# Reshaping a Nanobody Against a YmaF Family Protein

The nanobody in this tutorial covers a patch of strands and neighboring loops on a YmaF family protein from Eubacteriales. The patch mixes hydrophobic side chains, charged side chains and exposed backbone.

Target sequence: MPMPDGQHVHFFSGETSYEYGHLHRYQGYTGPAVGQGLAHTHRIRVITTVELGHDHLIDVETGPGIATAGGHVHEFRGVTSISGRPPHSHRFRNVTGPPIPTMYGQAQDAGTQE

Starting nanobody: QVQLQESGGGLVQAGGSLRLSCAASGRTRSTYAVGWFRQAPGKEREFVAAIKWYSDSTNYADSVKGRFTISRDNAKNTVYLQMNSLKPEDTAVYYCAAKDVNNYDDRYDYWGQGTQVTVSS

The predicted pose of the binder on its target:
């Protein structure tokens, strides 16, 4: 399992809940691991796709690592920022991909690709 | 990719007020936060205030709490710093800075050129 001395990030993607006649998509790479052992977490910050003239910010901390055959993954969930007309938010819940060493994780710009 | 331009600096007497503006242009949609920093001659740049682009969340340095207010107008891509009860110690070049959502470091990604604020006794 990747540990603090094996710094890494995870790719994530997904769709928000369907609200007000639409949903948003999101994808990106997490921030670096914070904490020790499998119980470490990551920050997820990403701006969703633009739908019906607006987007939302996702800004949450993942749950602790969940052991898998490919290393580990992290569950993440929450509620987006409020945006749109009328003002609203969406719920989201998903699981990250496996760990990616920090040289690959330097693709932090992936969260801005629309 | 984001350009920042400060304005509103000048000379003011102690106890007075100024409002600084930071106009953002370019690829501003991915902005996470905008902050104000200041640097007096011979001193290190220090944090003043910040506001998150998608919320009302603000944060202030202890030295300015209660006197300075940061706000935003996302329709104009502009962040303001209202500075009240100014003291000679507030004299500095004030810089606007922006942080991208992808930047998990403490540092800010884009910086303006600065605007001089001088508070006389």

All structures and binding effects here are computed rather than measured, so any may be mistaken. Residues are numbered sequentially along each chain, not by an antibody scheme.

Each mutant carries swaps in the binder's recognition loops (CDR1, CDR2 and CDR3) and is compared with the parent sequence, the best design so far.

## Tyr54His and Asn102Gln

In CDR2, Tyr54 rests against target Ile47, His56 and Leu57 and hydrogen-bonds to Asp55. Asn102, in CDR3, has no lasting contact.

Relative to the starting sequence, predicted binding improves, and this mutant becomes the parent sequence. The binder shifts: His54 keeps target Ile47 and Leu57, while Gln102 and binder Arg29 hydrogen-bond to the target backbone at Arg45 and Thr48, respectively. Glutamine's extra reach may help, though neither swap is tested alone.

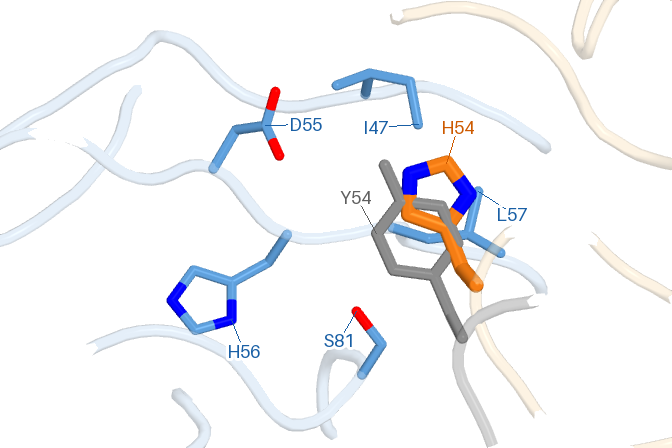
Tyr54His, with the old side chain gray, the new one orange, and target residues including Ile47, Asp55 and Leu57 blue. These views use one predicted model apiece and draw its polar contacts as dashes; the text follows the consensus of the predictions, so the two can differ.

## Tyr32Gln and Tyr104Trp

Tyr32, in CDR1, touches target Arg45 and Leu57 and hydrogen-bonds to Asp59. Tyr104, in CDR3, lies against target Thr30, Gly31, Pro32, Arg43 and Arg45, bonding to the backbone of Tyr29 and Arg45.

The swaps are predicted to weaken binding greatly, and no reliable bound arrangement emerges. Glutamine may offer too little nonpolar surface, or tryptophan too much bulk.

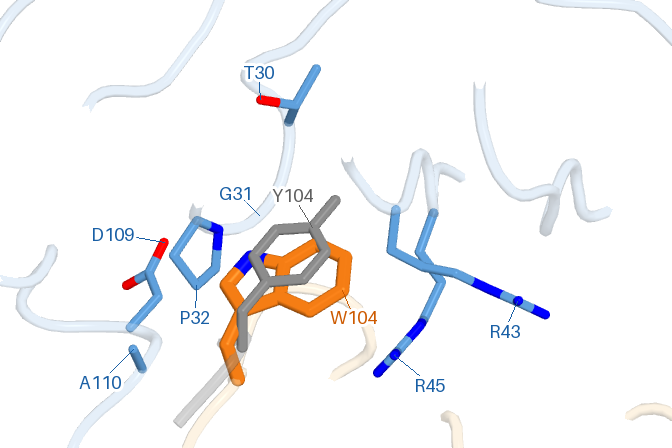
Tyr104Trp beside target Thr30, Gly31, Pro32, Arg43 and Arg45.

## Arg29Leu and Asp106Asn

Arg29, in CDR1, forms a salt bridge with target Asp55, touches Val50 and bonds to the Thr48 backbone. Asp106, in CDR3, sits near the similarly charged target Glu114.

Predicted affinity goes down. Asn106 meets target Gln108, but Leu29 finds no steady partner, and in the shifted complex binder Tyr32 loses its bond to target Asp59. The lost polar links may outweigh any relief from repulsion.

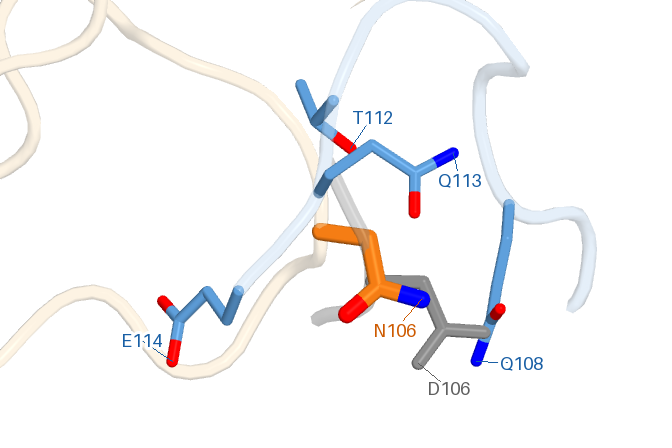
Asp106Asn near target Gln108, Thr112 and Glu114.

## Tyr32Ile and Asp106Leu

Tyr32 spans target Arg45, Leu57 and Asp59, while Asp106 faces target Glu114.

In the model, these swaps make the binder less sticky. Leu106 reaches target Thr112, but Ile32 keeps only Arg45, and binder His54 leaves target Ile47. Isoleucine, branched close to its backbone, may be poorly shaped to reach target Leu57.

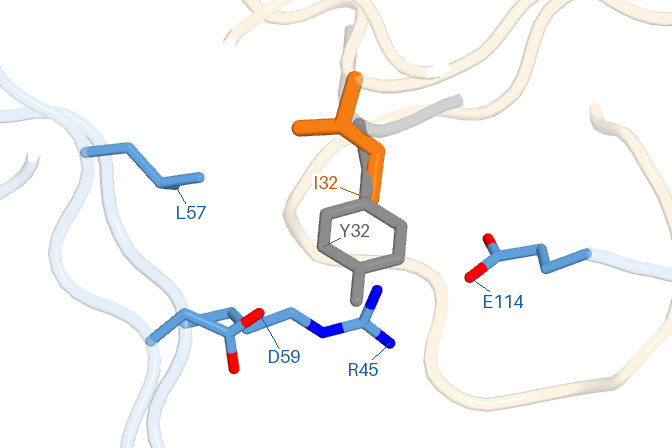
Tyr32Ile with target Arg45, Leu57 and Asp59.

## Lys52Leu and His54Phe

In CDR2, Lys52 grazes target Asp59, and His54 leans on target Ile47 and Leu57.

Against the parent sequence, predicted binding deteriorates sharply. The binder moves and Leu52 holds nothing, yet Phe54 retains both of histidine's partners. The contacts do not explain so large a loss.

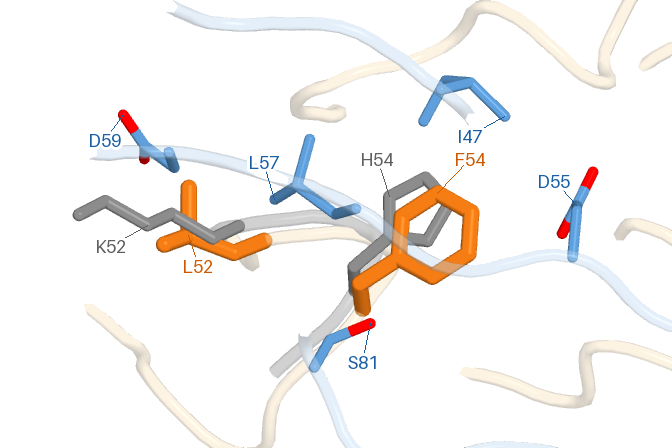
His54Phe and Lys52Leu near target Ile47, Asp55, Leu57 and Asp59.

## Ser30Gly and Val101Pro

Both positions face target Ile47: Ser30 brushes it from CDR1, and Val101 presses on it from CDR3.

The computation predicts stronger binding, and both swaps join the parent sequence. Pro101 fits against target Arg45, Val46 and Ile47, with a backbone hydrogen bond to Arg45, while Gly30 remains peripheral. As the binder resettles, Gln102 gains target Gly28 and a bond to the Tyr29 backbone, and His54 gains target His56, although binder Arg29 loses its salt bridge and hydrogen bond. Proline may hold CDR3 in a shape matching the target strand, but glycine could contribute too.

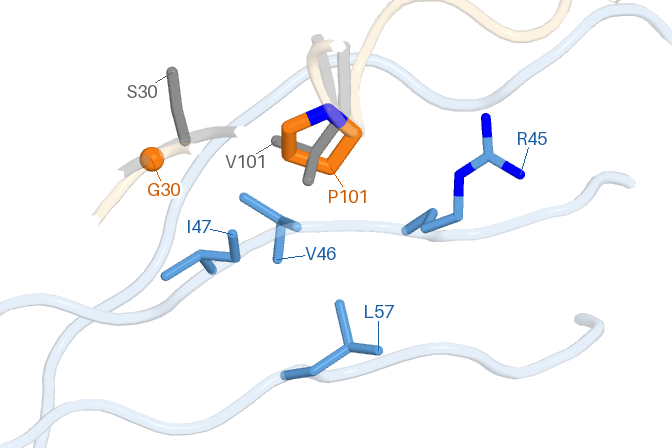
Val101Pro and Ser30Gly alongside target Arg45, Val46, Ile47 and Leu57.

## Tyr104Ile and Tyr108Met

Tyr104 bonds to the target backbone at Tyr29 and Arg45 and also covers Thr30, Gly31 and Arg43. Farther along CDR3, Tyr108 skims target Asp109.

Computed affinity falls steeply, leaving no trustworthy placement for the binder. Isoleucine has neither tyrosine's flat ring nor its hydroxyl, a plausible cause given how little Tyr108 touches.

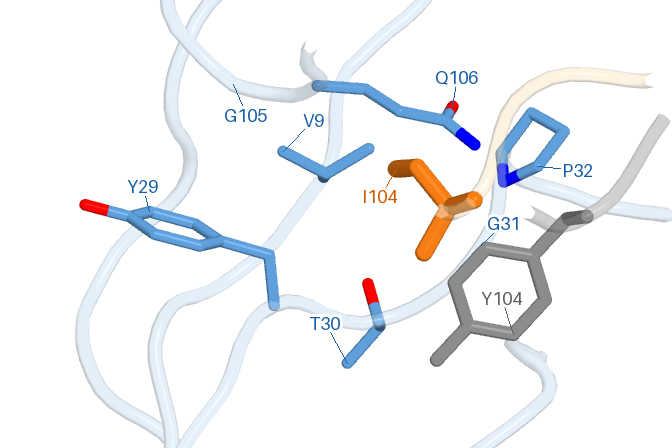
Tyr104Ile, overlaid on the parent complex, with target Tyr29, Thr30, Gly31 and Pro32.

## Arg29Ile and Tyr32Lys

Arg29 now touches only target Val50, and Tyr32 rests on target Arg45 and Leu57.

The pair renders the modelled binder far less sticky, and its position becomes uncertain. Lysine would bring positive charge near target Arg45, which may repel it.

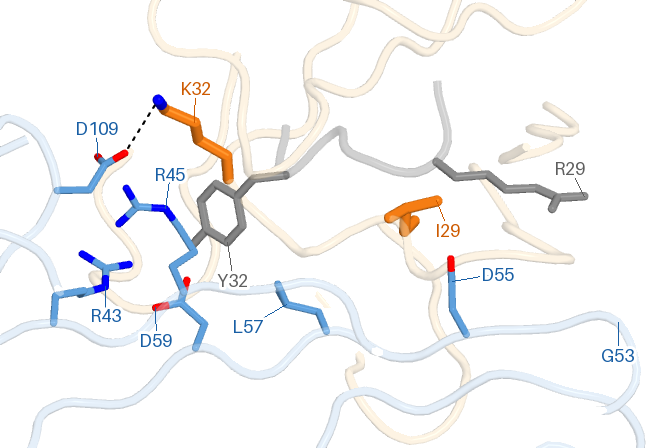
Tyr32Lys and Arg29Ile with target Arg45, Asp55, Leu57 and Asp59.

## Tyr32Glu and Asp109Ser

Tyr32 lies across target Arg45 and Leu57. The binder's Asp109, in CDR3, sits close to another negative charge, the target's own Asp109.

Compared with the parent sequence, predicted binding worsens. The binder shifts, and Ser109 grazes target Gly111. Glu32 forms a salt bridge with target Arg45 but loses Leu57 and approaches the negative Asp59, which probably costs more than the bridge returns.

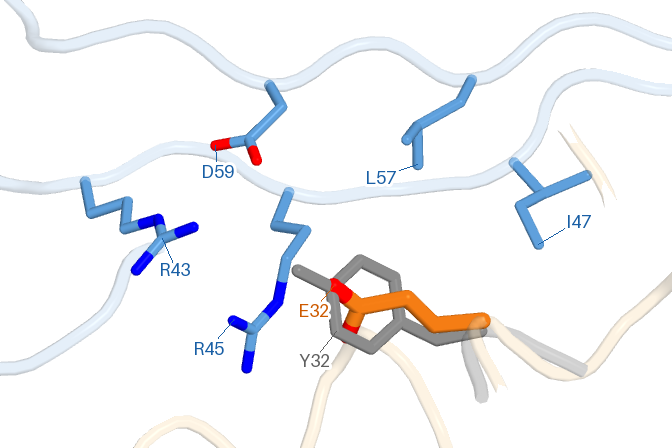
Tyr32Glu among target Arg45, Leu57 and Asp59.

## Arg107Met and Asp109Arg

Arg107, in CDR3, lightly contacts target Gln108, Asp109 and Thr112. Binder Asp109 still neighbors its target namesake.

These swaps are expected to weaken binding greatly. Met107 settles against target Asp109, but Arg109 finds no lasting partner, so reversing the charge yields no salt bridge. These modest contact changes leave the size of the drop unexplained.

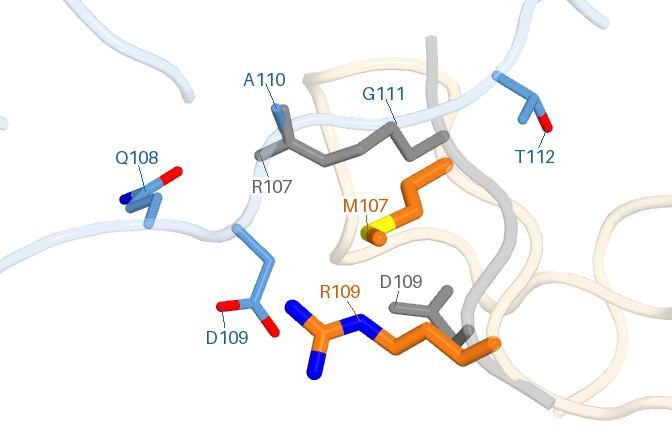
Arg107Met and Asp109Arg beside target Gln108 through Thr112.

## His54Tyr and Tyr104Phe

His54 now touches target Ile47, His56 and Leu57 and hydrogen-bonds to Asp55. Tyr104 links to the target backbone at Tyr29 and Arg45.

Predicted affinity drops. Tyr54 keeps histidine's contacts and adds target Ser81. Phe104 remains packed but lacks both backbone bonds, and binder Gln102 loses target Gly28. The missing hydroxyl at 104 is a likely cause, though the swap at 54 may share responsibility.

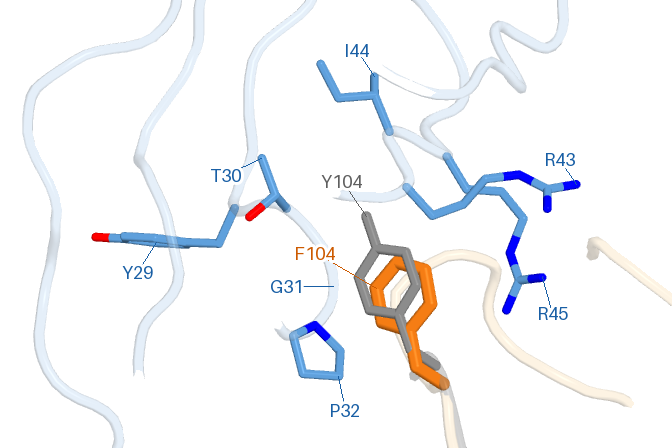
Tyr104Phe with target Tyr29 through Pro32 and Arg43 through Arg45.

## Tyr32Arg and Arg107Asp

Tyr32 covers target Arg45 and Leu57, whereas Arg107 only skirts target Gln108, Asp109 and Thr112.

The binder is computed to be much less sticky, with no dependable bound structure. Both swaps could bring like charges together: Arg32 near target Arg45, and Asp107 near target Asp109.

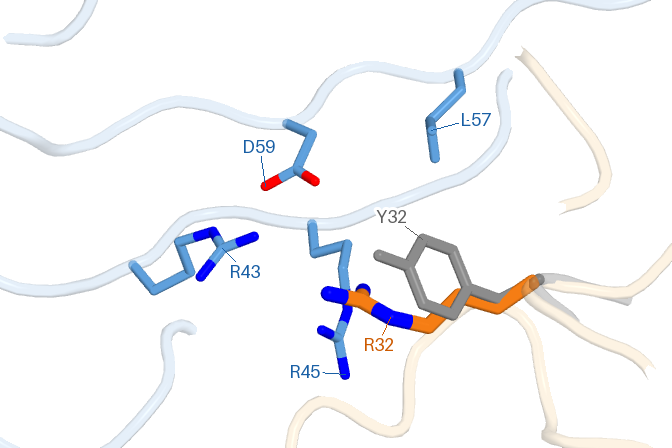
Tyr32Arg, overlaid on the parent complex, with target Arg43, Arg45, Leu57 and Asp59.

## Gly30Asp and Tyr108Trp

Both residues sit at the rim, Gly30 just reaching target Ile47 and Tyr108 just reaching target Asp109.

Relative to the parent sequence, modelled binding declines. Asp30 still brushes target Ile47, and Trp108 has no stable contact. Binder Pro101 and Gln102 lose target Val46 and Gly28, respectively, suggesting that rim swaps can disturb the center.

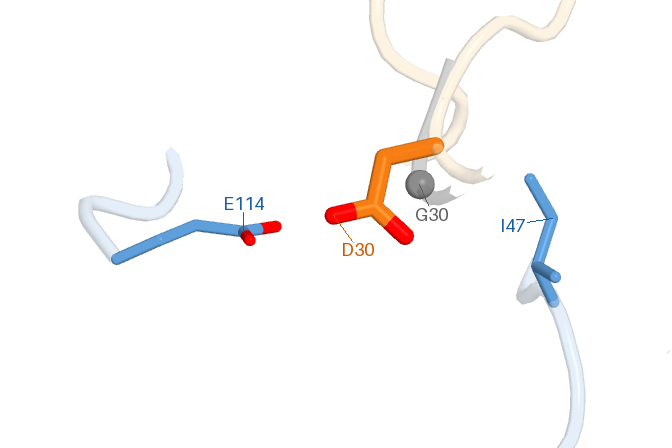
Gly30Asp with target Ile47 and Glu114.

## Tyr104Trp and Tyr108Glu

Tyr104 nestles against target Thr30, Gly31 and Arg43, bonded to the Tyr29 and Arg45 backbone. Tyr108 glances off target Asp109.

The calculation predicts much weaker binding and cannot place the binder with confidence. Tryptophan may not fit tyrosine's site, and Glu108 may be repelled by target Asp109.

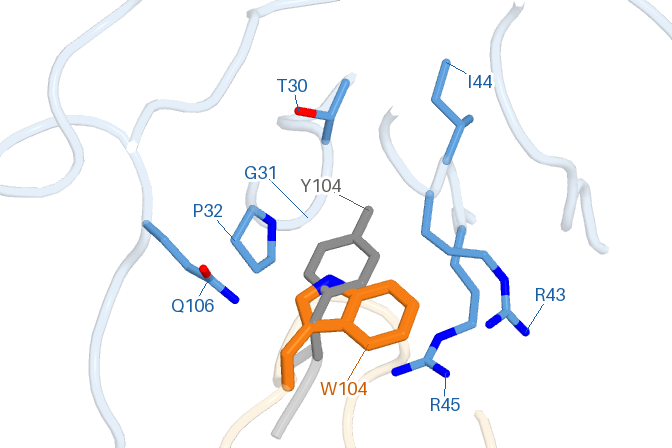
Tyr104Trp, overlaid on the parent complex, with target Thr30, Gly31, Arg43 and Arg45.

## Tyr32Leu and Asp56Gly

Tyr32 contacts target Arg45 and Leu57, no longer bonding to Asp59. Asp56, in CDR2, has no regular partner.

Predicted affinity goes up, making this the parent sequence. Leu32 keeps both of tyrosine's contacts, Gly56 makes none, and binder Arg29 leaves target Val50, so the contacts do not explain the gain. Leucine may supply the nonpolar surface more compactly, or glycine may let CDR2 relax.

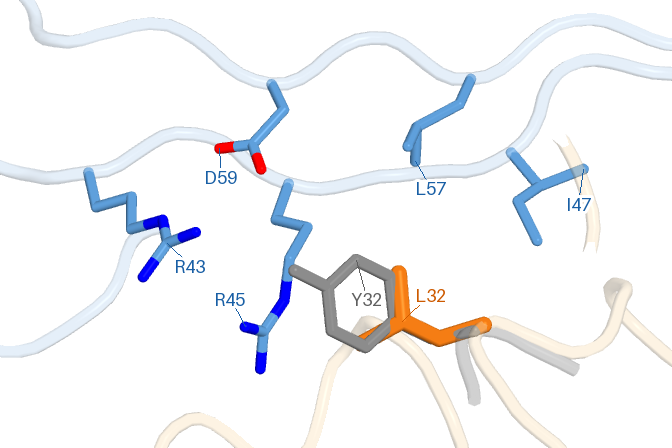
Tyr32Leu against target Arg45, Ile47, Leu57 and Asp59.

## Gln102Leu and Asn103Glu

Gln102 touches target Gly28 and Tyr29 and bonds to the backbone of Tyr29 and Arg45. Its CDR3 neighbor Asn103 makes a backbone hydrogen bond to target Arg45.

The swaps leave the binder far less sticky in the prediction, without a credible docked position. Leucine's side chain cannot hydrogen-bond, so it may leave target backbone groups unsatisfied. Glutamate's share cannot be separated out.

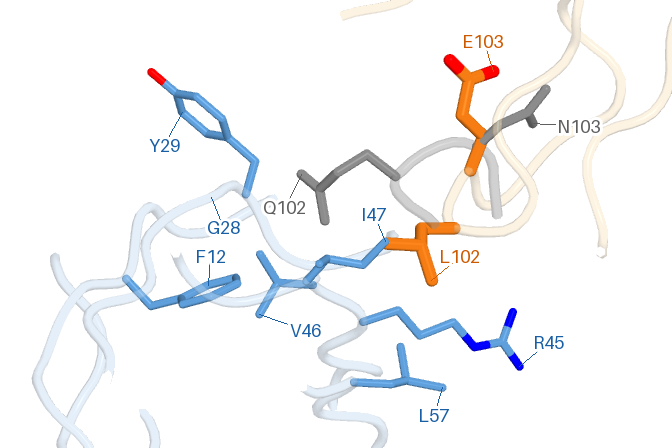
Gln102Leu and Asn103Glu near target Phe12, Gly28, Tyr29 and Arg45.

## His54Phe and Tyr104Arg

His54 bonds to target Asp55 amid Ile47, His56 and Leu57. Tyr104 bridges the target backbone at Tyr29 and Arg45.

Next to the parent sequence, predicted binding deteriorates badly, and the new contacts cannot be trusted. Phenylalanine lacks histidine's polar nitrogens, while Arg104 would approach target Arg43 and Arg45. Either could be costly.

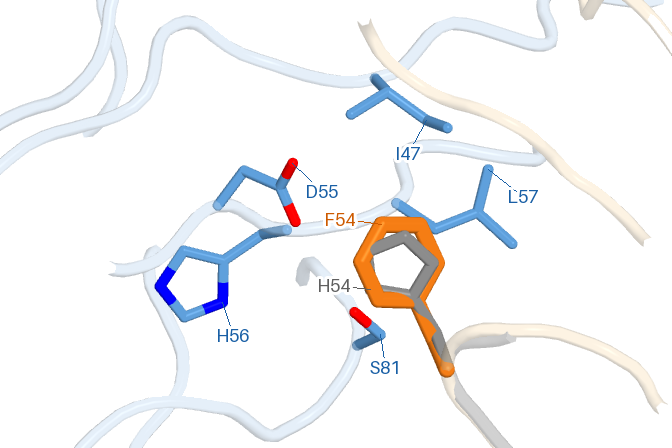
His54Phe, overlaid on the parent complex, with target Ile47, Asp55, His56 and Leu57.

## Pro101Gln and Tyr104Phe

Pro101 lines target Arg45, Val46 and Ile47, and Tyr104 holds the target backbone at Tyr29 and Arg45.

This pair is predicted to weaken binding severely, with no convincing complex. Phe104 was less damaging alongside His54Tyr, which suggests that proline's rigidity matters, although the parent sequences differ.

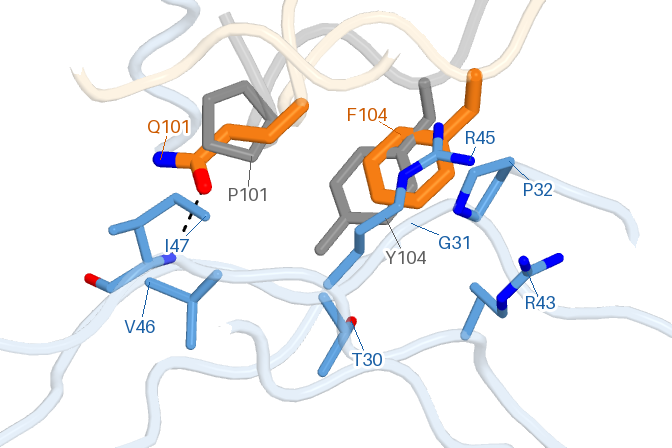
Tyr104Phe and Pro101Gln with target Thr30, Gly31 and Arg45 through Ile47.

## Gly30Phe and Leu32Asp

In CDR1, Gly30 lies at the edge of target Ile47, and Leu32 sits on target Arg45 and Leu57.

Computed affinity plunges. Asp32 trades that packing for a salt bridge with target Arg45, and Phe30 finds no steady contact. The binder shifts, restoring Arg29's bridge to target Asp55 but pulling Pro101 off target Val46 and Ile47. Charge pairs again seem a poor substitute for nonpolar packing.

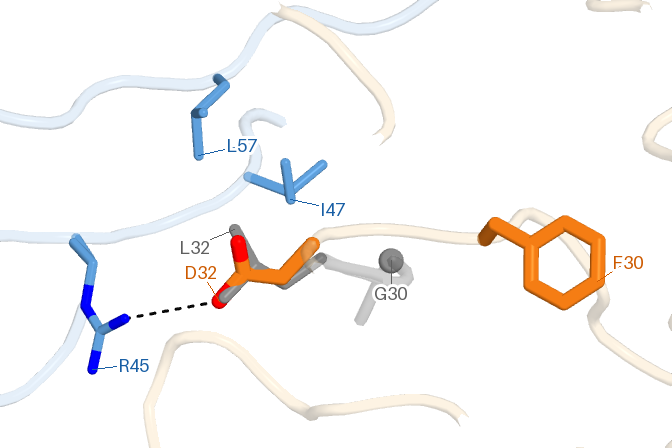
Leu32Asp and Gly30Phe near target Arg45, Ile47 and Leu57.

## What this target wants from a binder

The best design carries Ser30Gly, Tyr32Leu, Tyr54His, Asp56Gly, Val101Pro and Asn102Gln. It is predicted to bind far better than the start, with a confidently modelled interface.

Final nanobody: QVQLQESGGGLVQAGGSLRLSCAASGRTRGTLAVGWFRQAPGKEREFVAAIKWHSGSTNYADSVKGRFTISRDNAKNTVYLQMNSLKPEDTAVYYCAAKDPQNYDDRYDYWGQGTQVTVSS

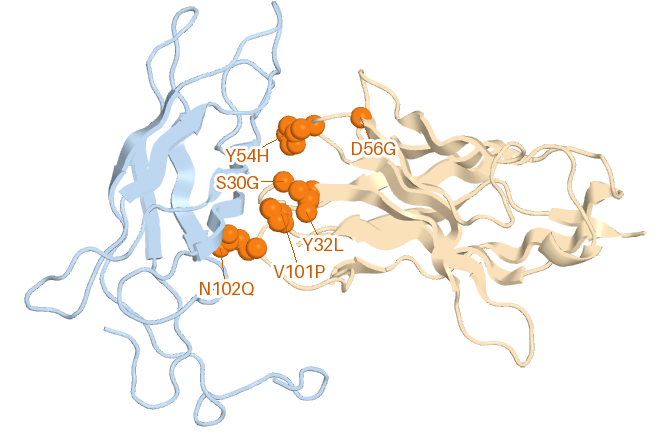
The final complex, with the target pale blue, the binder pale orange and side chains that differ from the start as orange spheres.

The predictions favor an interface carried by binder residues 101 to 104, running along the target strand around Arg45. They prefer a rigid proline at 101, a glutamine at 102 that reaches the target backbone, a backbone hydrogen bond from 103, and tyrosine at 104, with both ring and hydroxyl.

Beside this core, they favor leucine at binder position 32, covering target Arg45 and Leu57, and histidine at 54, whose polar ring touches the target's hydrophobic patch while bonding to Asp55. Glycine suits binder positions 30 and 56.

The predictions argue against charge at 32, even when it makes a salt bridge, and against phenylalanine at 54, aspartate or phenylalanine at 30, and every replacement tried at 104. Mutants altering binder positions 106 to 109 also fare poorly despite those residues' sparse contacts. Because every swap came paired with another, each preference remains an inference.